User: The target is tRNA adenosine deaminase from Actinomycetes.

Target sequence: MRRCAVQDDVDVAVLAYREAGVWTLTRLPHGVGEDVAELERALRPFPSECGVLGMVAIDEDFFVLARVSGDHTRLLLSDITAVDEWPLASSVADELDLPDPEDDDDPQPAGDMEILADLGVTAIDLAVMLDDPDAYPDEVLGDIAERLGFGAAYQALIG

Starting minibinder: GPSNKEILDSVAELASMLIEKDLEGVEEEFEKIKRNLEAAEMDENDLEMLEFYVNILAKFGVYDFSERFKKIYELLEARYKERINQ

In silico complex, binder last:
Amino acid sequence: MRRCAVQDDVDVAVLAYREAGVWTLTRLPHGVGEDVAELERALRPFPSECGVLGMVAIDEDFFVLARVSGDHTRLLLSDITAVDEWPLASSVADELDLPDPEDDDDPQPAGDMEILADLGVTAIDLAVMLDDPDAYPDEVLGDIAERLGFGAAYQALIG
Amino acid sequence: GPSNKEILDSVAELASMLIEKDLEGVEEEFEKIKRNLEAAEMDENDLEMLEFYVNILAKFGVYDFSERFKKIYELLEARYKERINQ
């Protein structure tokens, strides 16, 4: 049964973009937690030399990475077991054309594990970060932000 | 008429055009969006999204359209507050 994401359920909603080698972070409206189309639309107006990166964590349960360049979107869903519970995860799964979830599916990521490879975070790096059973989604996003070079800005923004 | 999601999609597209300086047809598109927004019944999340676009336009120096959308936002916010404050 899907739930409608509300302000309390969105733990992190930020975007990051880089110009002339400098990262800028901005808070996203919590409505991006309802549907990946909302997230994509929020990222689209921002200019970017390497794509605009959206980082959304929901209720200590999962996160989504979205990377938008013009009309092109790349997506990573941290945990496919969220698809039956959260509308954002369900909409990402639909866009990725994932098979219908099964009740006994194990937690695992889906989508583009190469989403940050050109920025120095390889698919193997992401796999290791995602395989940490003690890390909450917002903490994994913080580790990603640190690896990309804007960890301090991320921590200051989420606060 | 269009859904709130469709109206907000149109706002995002116009914001992108304005920021990229793609100005052909923007006045006509704004007037269409304005009519749709003024007829819409927006909830708290819809208003947050609209306010986000107002702020982005100002951030990137598109002050005229930012102020135009801000006036519409204020109207819709007042209507919303009346609905929940009965």

All structures and outcomes here are computed predictions, untested by experiment.

What does Glu48Phe do in the binder?

Advisor: Glu48 rests against target Pro29 and hydrogen-bonds to the backbone of target His30. With phenylalanine, predicted affinity falls. No reliable bound structure emerges, possibly because the ring cannot make that hydrogen bond.

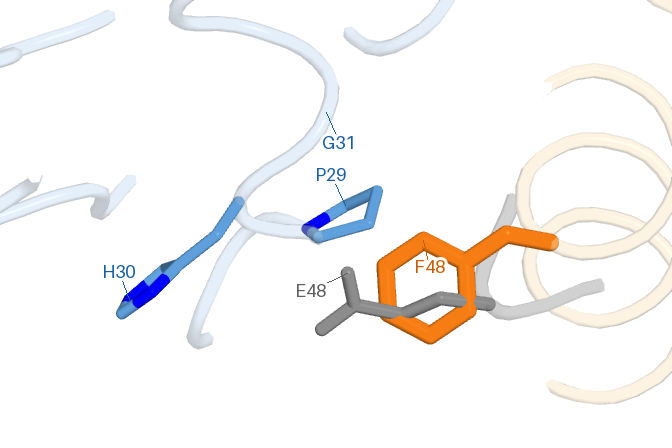
Glu48Phe, with the old side chain gray, the new one orange and target Pro29, His30 and Gly31 blue. Here and below, any dashes link polar atoms that lie close in one sampled model; the text follows the consensus of the predictions, so the two can differ.

User: What about Phe52Met?

Advisor: Phe52, on binder helix 3, sits among target Leu28, Pro29, Ala42 and Phe46. Predicted binding is greatly reduced. The binder cannot be placed confidently, and a flexible methionine probably fills this hydrophobic patch less well than a flat ring.

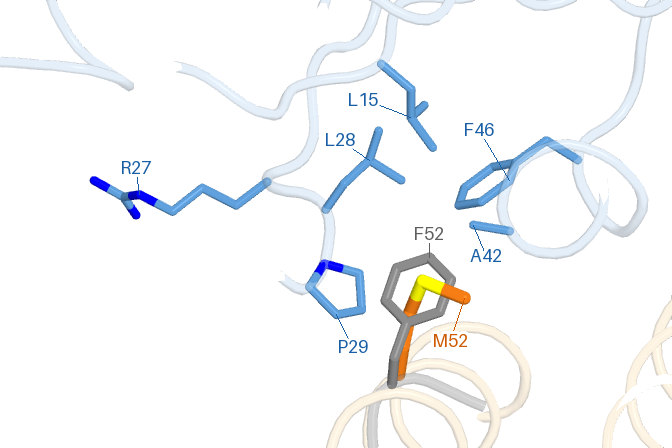
Phe52Met with target Leu28, Pro29, Ala42 and Phe46.

User: And Lys5Ala, on helix 1?

Advisor: Lys5 forms a salt bridge with target Glu38. The substitution is expected to enhance affinity, and this variant becomes the baseline. Ala5 only grazes target Arg41, against which binder Asp9 stops packing, while binder Glu48 gains a hydrogen bond to the target's Gly31 backbone. Removing a positive charge near Arg41 may outweigh the lost bridge.

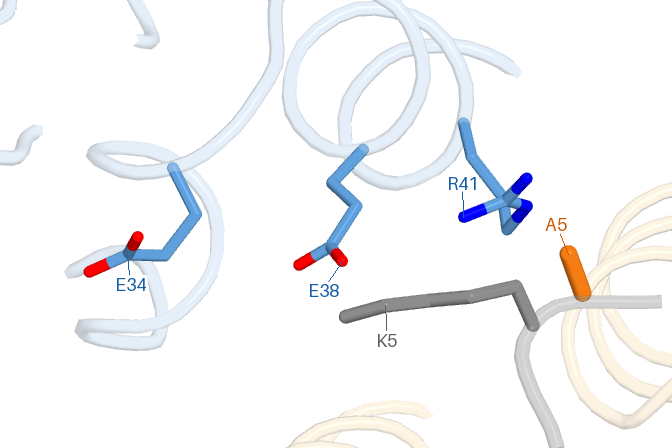
Lys5Ala with target Glu34, Glu38 and Arg41.

User: How does Phe52Leu/Lys59Arg fare?

Advisor: In this baseline, Phe52 contacts target Pro29, Ala42 and Phe46, and Lys59 skims target Tyr17, Thr24 and Thr26. The pair ranks worse. Leu52 keeps those partners and Arg59 hydrogen-bonds to Tyr17, but packing is lost between binder Ala15 and Ile19 and target Pro45, and between binder Glu48 and target His30. Leucine may underfill the patch, though either substitution could be responsible.

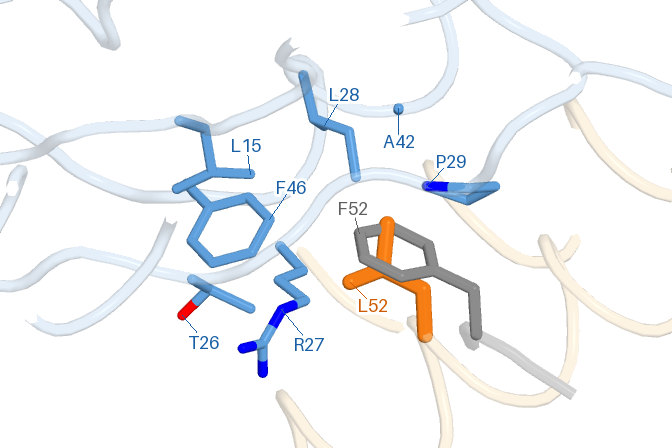
Phe52Leu with target Pro29, Ala42 and Phe46.

User: What happens with Leu8Gln/Glu20Ala?

Advisor: On helix 1, Leu8 lightly touches target Arg41, and Glu20 just reaches target Pro47. Predicted affinity rises, so both substitutions carry forward. Gln8 lies against Arg41, while Ala20 has no consistent partner. A polar amide may suit the arginine better than leucine does, but this round cannot separate the two effects.

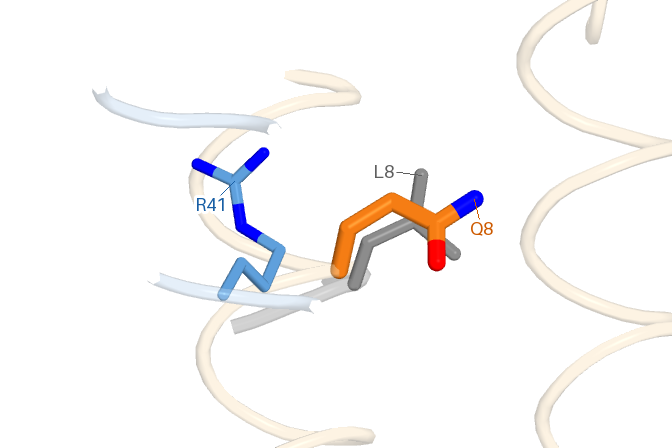
Leu8Gln with target Arg41.

User: And Ser16Ala?

Advisor: Ser16, also on helix 1, lies against target Pro45. Predicted binding is improved, and Ala16 joins the baseline. It keeps the same contact, so a methyl group probably suits the nonpolar proline ring better than a hydroxyl does.

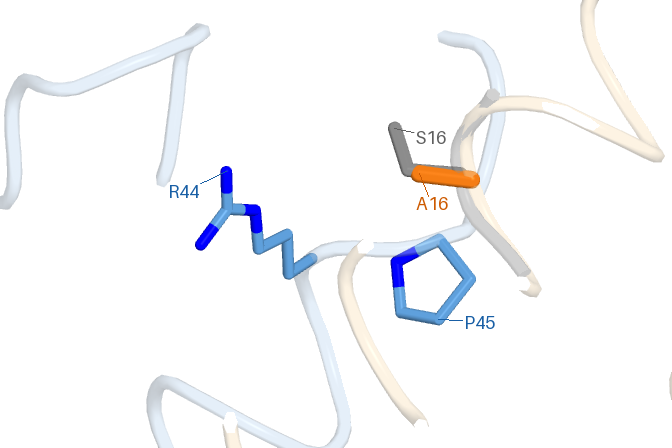
Ser16Ala with target Arg44 and Pro45.

User: What does Phe52Trp do?

Advisor: Phe52 nestles among target Leu28, Pro29, Ala42 and Phe46. Tryptophan is expected to reduce affinity. It keeps these partners, reaches target Leu15 and hydrogen-bonds to the target's Arg27 backbone, so the contacts do not explain the result. The larger ring may fit with some strain.

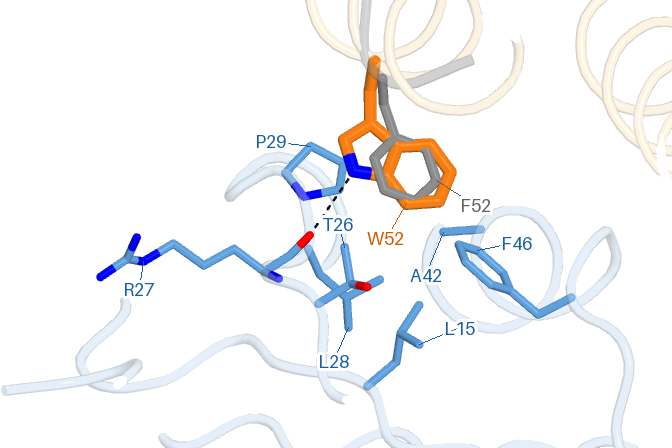
Phe52Trp with target Leu15, Arg27, Leu28, Pro29, Ala42 and Phe46.

User: How about Ala16Ile?

Advisor: Ala16 touches target Pro45. This variant ranks worse than the baseline. Ile16 also reaches target Arg44, but binder Gln8 and Ala15 lose their packing against target Arg41 and Pro45, respectively. The branched side chain may nudge helix 1 out of position.

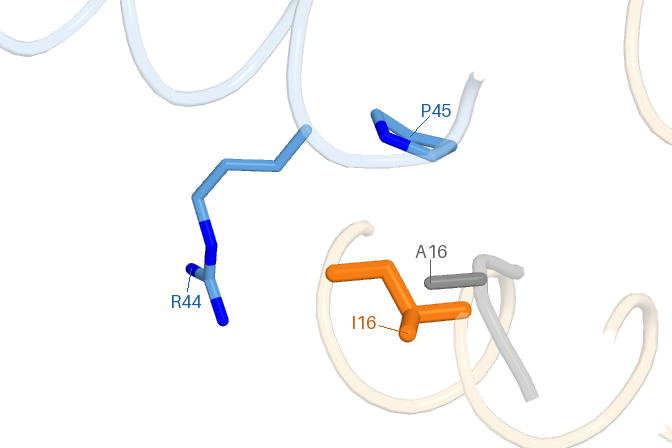
Ala16Ile with target Arg44 and Pro45.

User: And Ala12Trp/Glu48Ile?

Advisor: Ala12 sits against target Arg41 and Arg44, while Glu48 touches target Pro29 and hydrogen-bonds to the backbone of target His30 and Gly31. Predicted affinity falls sharply. There is no dependable model of the complex. Crowding by tryptophan and lost hydrogen bonds with isoleucine are both plausible causes.

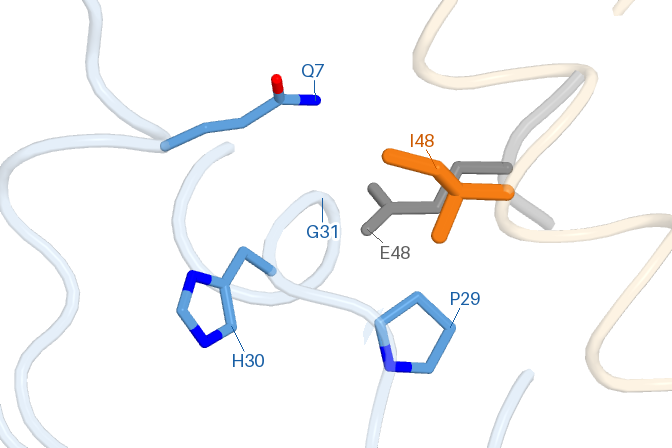
Glu48Ile with target Gln7, Pro29, His30 and Gly31.

User: What comes of Gln8Glu/Ala16Trp?

Advisor: Gln8 leans on target Arg41, and Ala16 on target Pro45. The combination ranks far worse. Glu8 only brushes Arg41, and Trp16 contacts target Arg44 and Pro45. Binder Glu48 trades its hydrogen bond to the target's Gly31 backbone for one to target His30, and binder Met49 leaves target Ala42. Bulk at position 16 may shift the binder, although Glu8 could contribute.

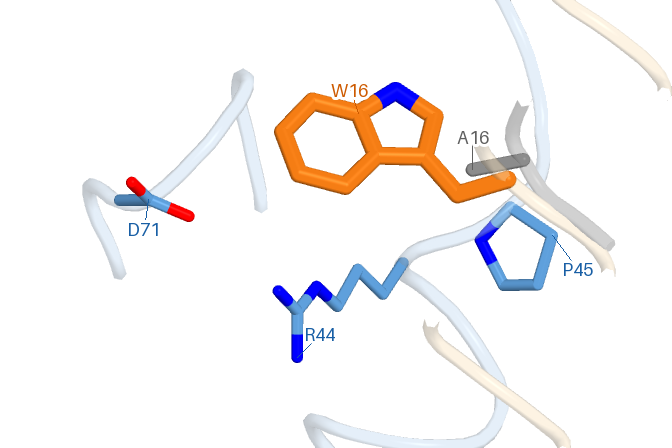
Ala16Trp with target Arg44, Pro45 and Asp71.

User: What about Glu48Gln?

Advisor: Glu48 meets target Pro29 and the backbone of target His30 and Gly31. Predicted binding is essentially unchanged, and the baseline keeps glutamate. Gln48 retains the Pro29 contact and the Gly31 hydrogen bond, and bonds to target Gln7 in place of His30. Hydrogen bonding therefore seems to matter more here than charge.

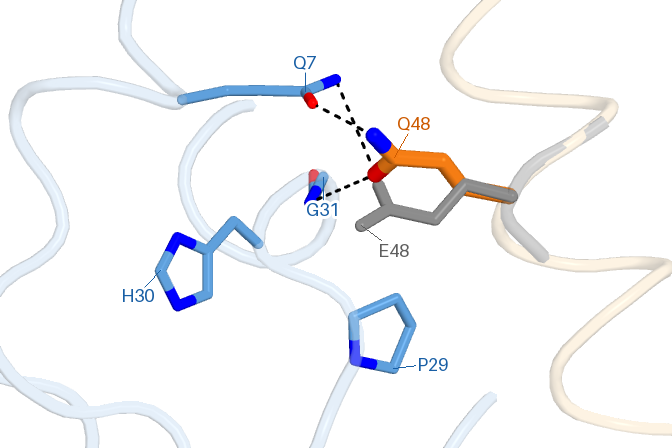
Glu48Gln with target Gln7, Pro29, His30 and Gly31.

User: How does Ala16Asp/Phe60Arg compare?

Advisor: Ala16 contacts target Pro45, while Phe60, on helix 3, lies against target Tyr17, Phe46 and Pro47. Together the substitutions are expected to reduce affinity greatly. Asp16 stays on Pro45. Arg60 keeps Pro47, hydrogen-bonds to Tyr17 and forms a salt bridge with target Glu19, but loses Phe46. Placing charges against nonpolar surfaces is probably costly at either site or both.

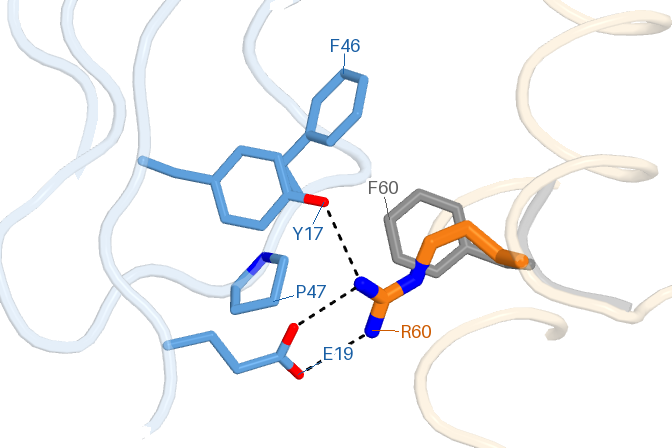
Phe60Arg with target Tyr17, Glu19, Phe46 and Pro47.

User: And Met49Ile?

Advisor: Met49, on helix 3, spans target Pro29 and Ala42. Predicted binding is reduced. Ile49 keeps Pro29 but meets target Glu38 instead of Ala42. Binder Gln8 loses its packing against target Arg41, and binder Glu48 its bond to target Gly31. A shorter, branched chain may lack the necessary reach.

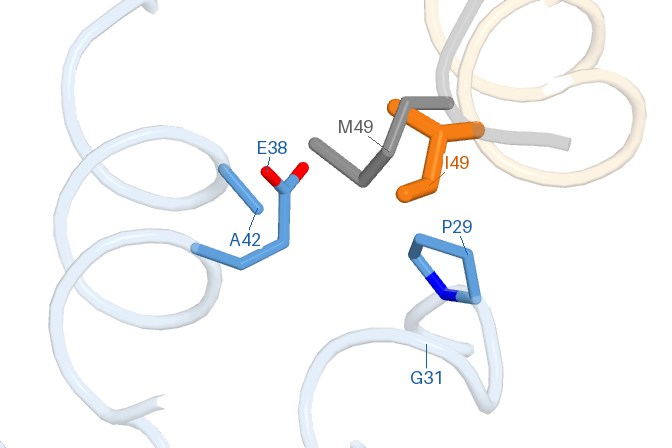
Met49Ile with target Pro29, Gly31, Glu38 and Ala42.

User: What does Met49Asp do?

Advisor: The starting point is again methionine against target Pro29 and Ala42. Predicted affinity falls steeply. Asp49 loses both contacts and sits near the negative target Glu38, while binder Glu48 and Phe52 lose target Gly31 and Leu28, respectively. Charge repulsion probably compounds the loss of hydrophobic packing.

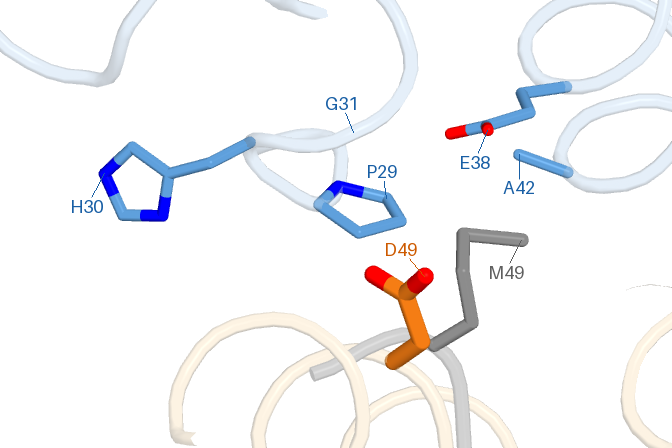
Met49Asp with target Pro29, Glu38 and Ala42.

User: How about Ile19Gln/Phe60Tyr?

Advisor: Ile19 touches target Pro45, and Phe60 covers target Tyr17, Phe46 and Pro47. This pair ranks worse. Gln19 reaches Pro45, Phe46 and Pro47, but Tyr60 makes only glancing contacts, and binder Gln8 and Ala16 lose their packing. Added polarity may suit this largely nonpolar patch poorly, though neither substitution is assessed alone.

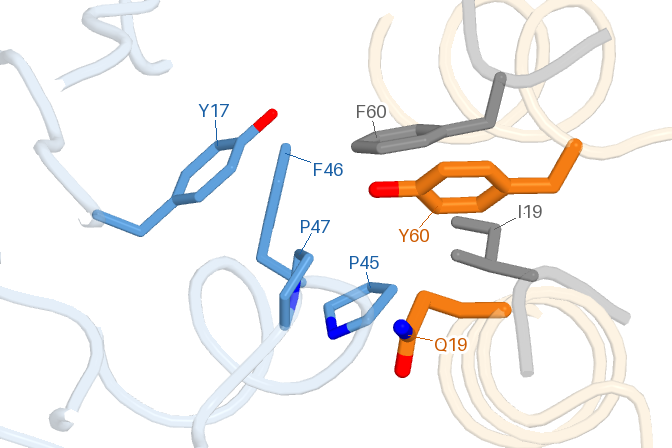
Ile19Gln/Phe60Tyr with target Tyr17, Pro45, Phe46 and Pro47.

User: And Glu13Asp/Tyr53Phe?

Advisor: Glu13 grazes target Arg44, and Tyr53 rests on target Pro45. Predicted affinity rises, and both substitutions enter the baseline. Asp13 forms a salt bridge with Arg44, as does binder Asp9, while Phe53 contacts target Arg41 as well as Pro45. Binder Glu48 also gains a hydrogen bond to target His30. Better charge pairing, closer ring packing or both may explain the gain.

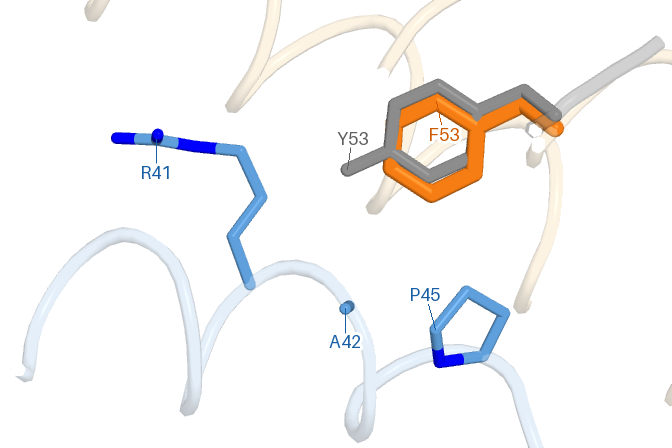
Tyr53Phe with target Arg41, Ala42 and Pro45.

User: Which design ranks best overall, and what does this target want from a binder?

Advisor: The best carries Lys5Ala/Leu8Gln/Glu13Asp/Ser16Ala/Glu20Ala/Tyr53Phe. It ranks far better than the start, with a confidently predicted interface.

Its sequence: GPSNAEIQDSVADLAAMLIAKDLEGVEEEFEKIKRNLEAAEMDENDLEMLEFFVNILAKFGVYDFSERFKKIYELLEARYKERINQ

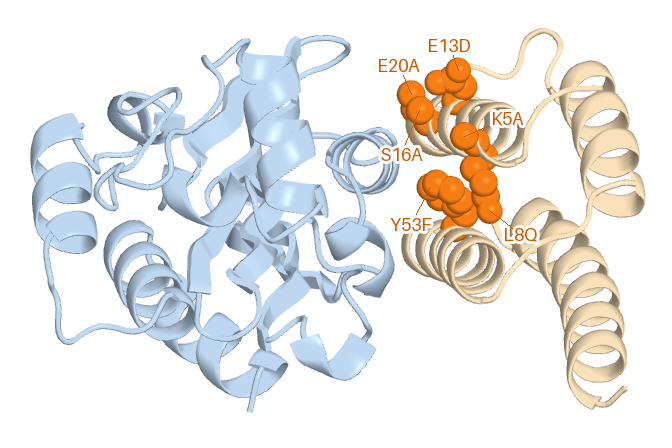
The whole complex, with the target pale blue, the binder pale orange and side chains that differ from the start as orange spheres.

On binder helix 3, the predictions favor a hydrophobic face. Phe52 fills the patch formed by target Leu28, Pro29, Ala42 and Phe46, with the long, unbranched binder Met49 alongside. Binder Phe53, Ile56 and Phe60 cover the target loop from Pro45 to Pro47. Position 48 does best with glutamate or glutamine, which can hydrogen-bond to the target backbone around Gly31.

On helix 1, they favor a small, nonpolar Ala16 against target Pro45, flanked by binder Ala15 and Ile19, and alanine over lysine at position 5. Binder Gln8, Asp9 and Asp13 offer polar and acidic partners to target Arg41 and Arg44, though their separate contributions are unresolved.

The predictions argue against resizing the ring at binder position 52, bulk at 16, a hydrophobic residue at 48 and negative charge at 49. Less certainly, they disfavor polar or charged groups against the target's Pro45 to Pro47 loop. Extra contacts alone do not ensure higher predicted affinity.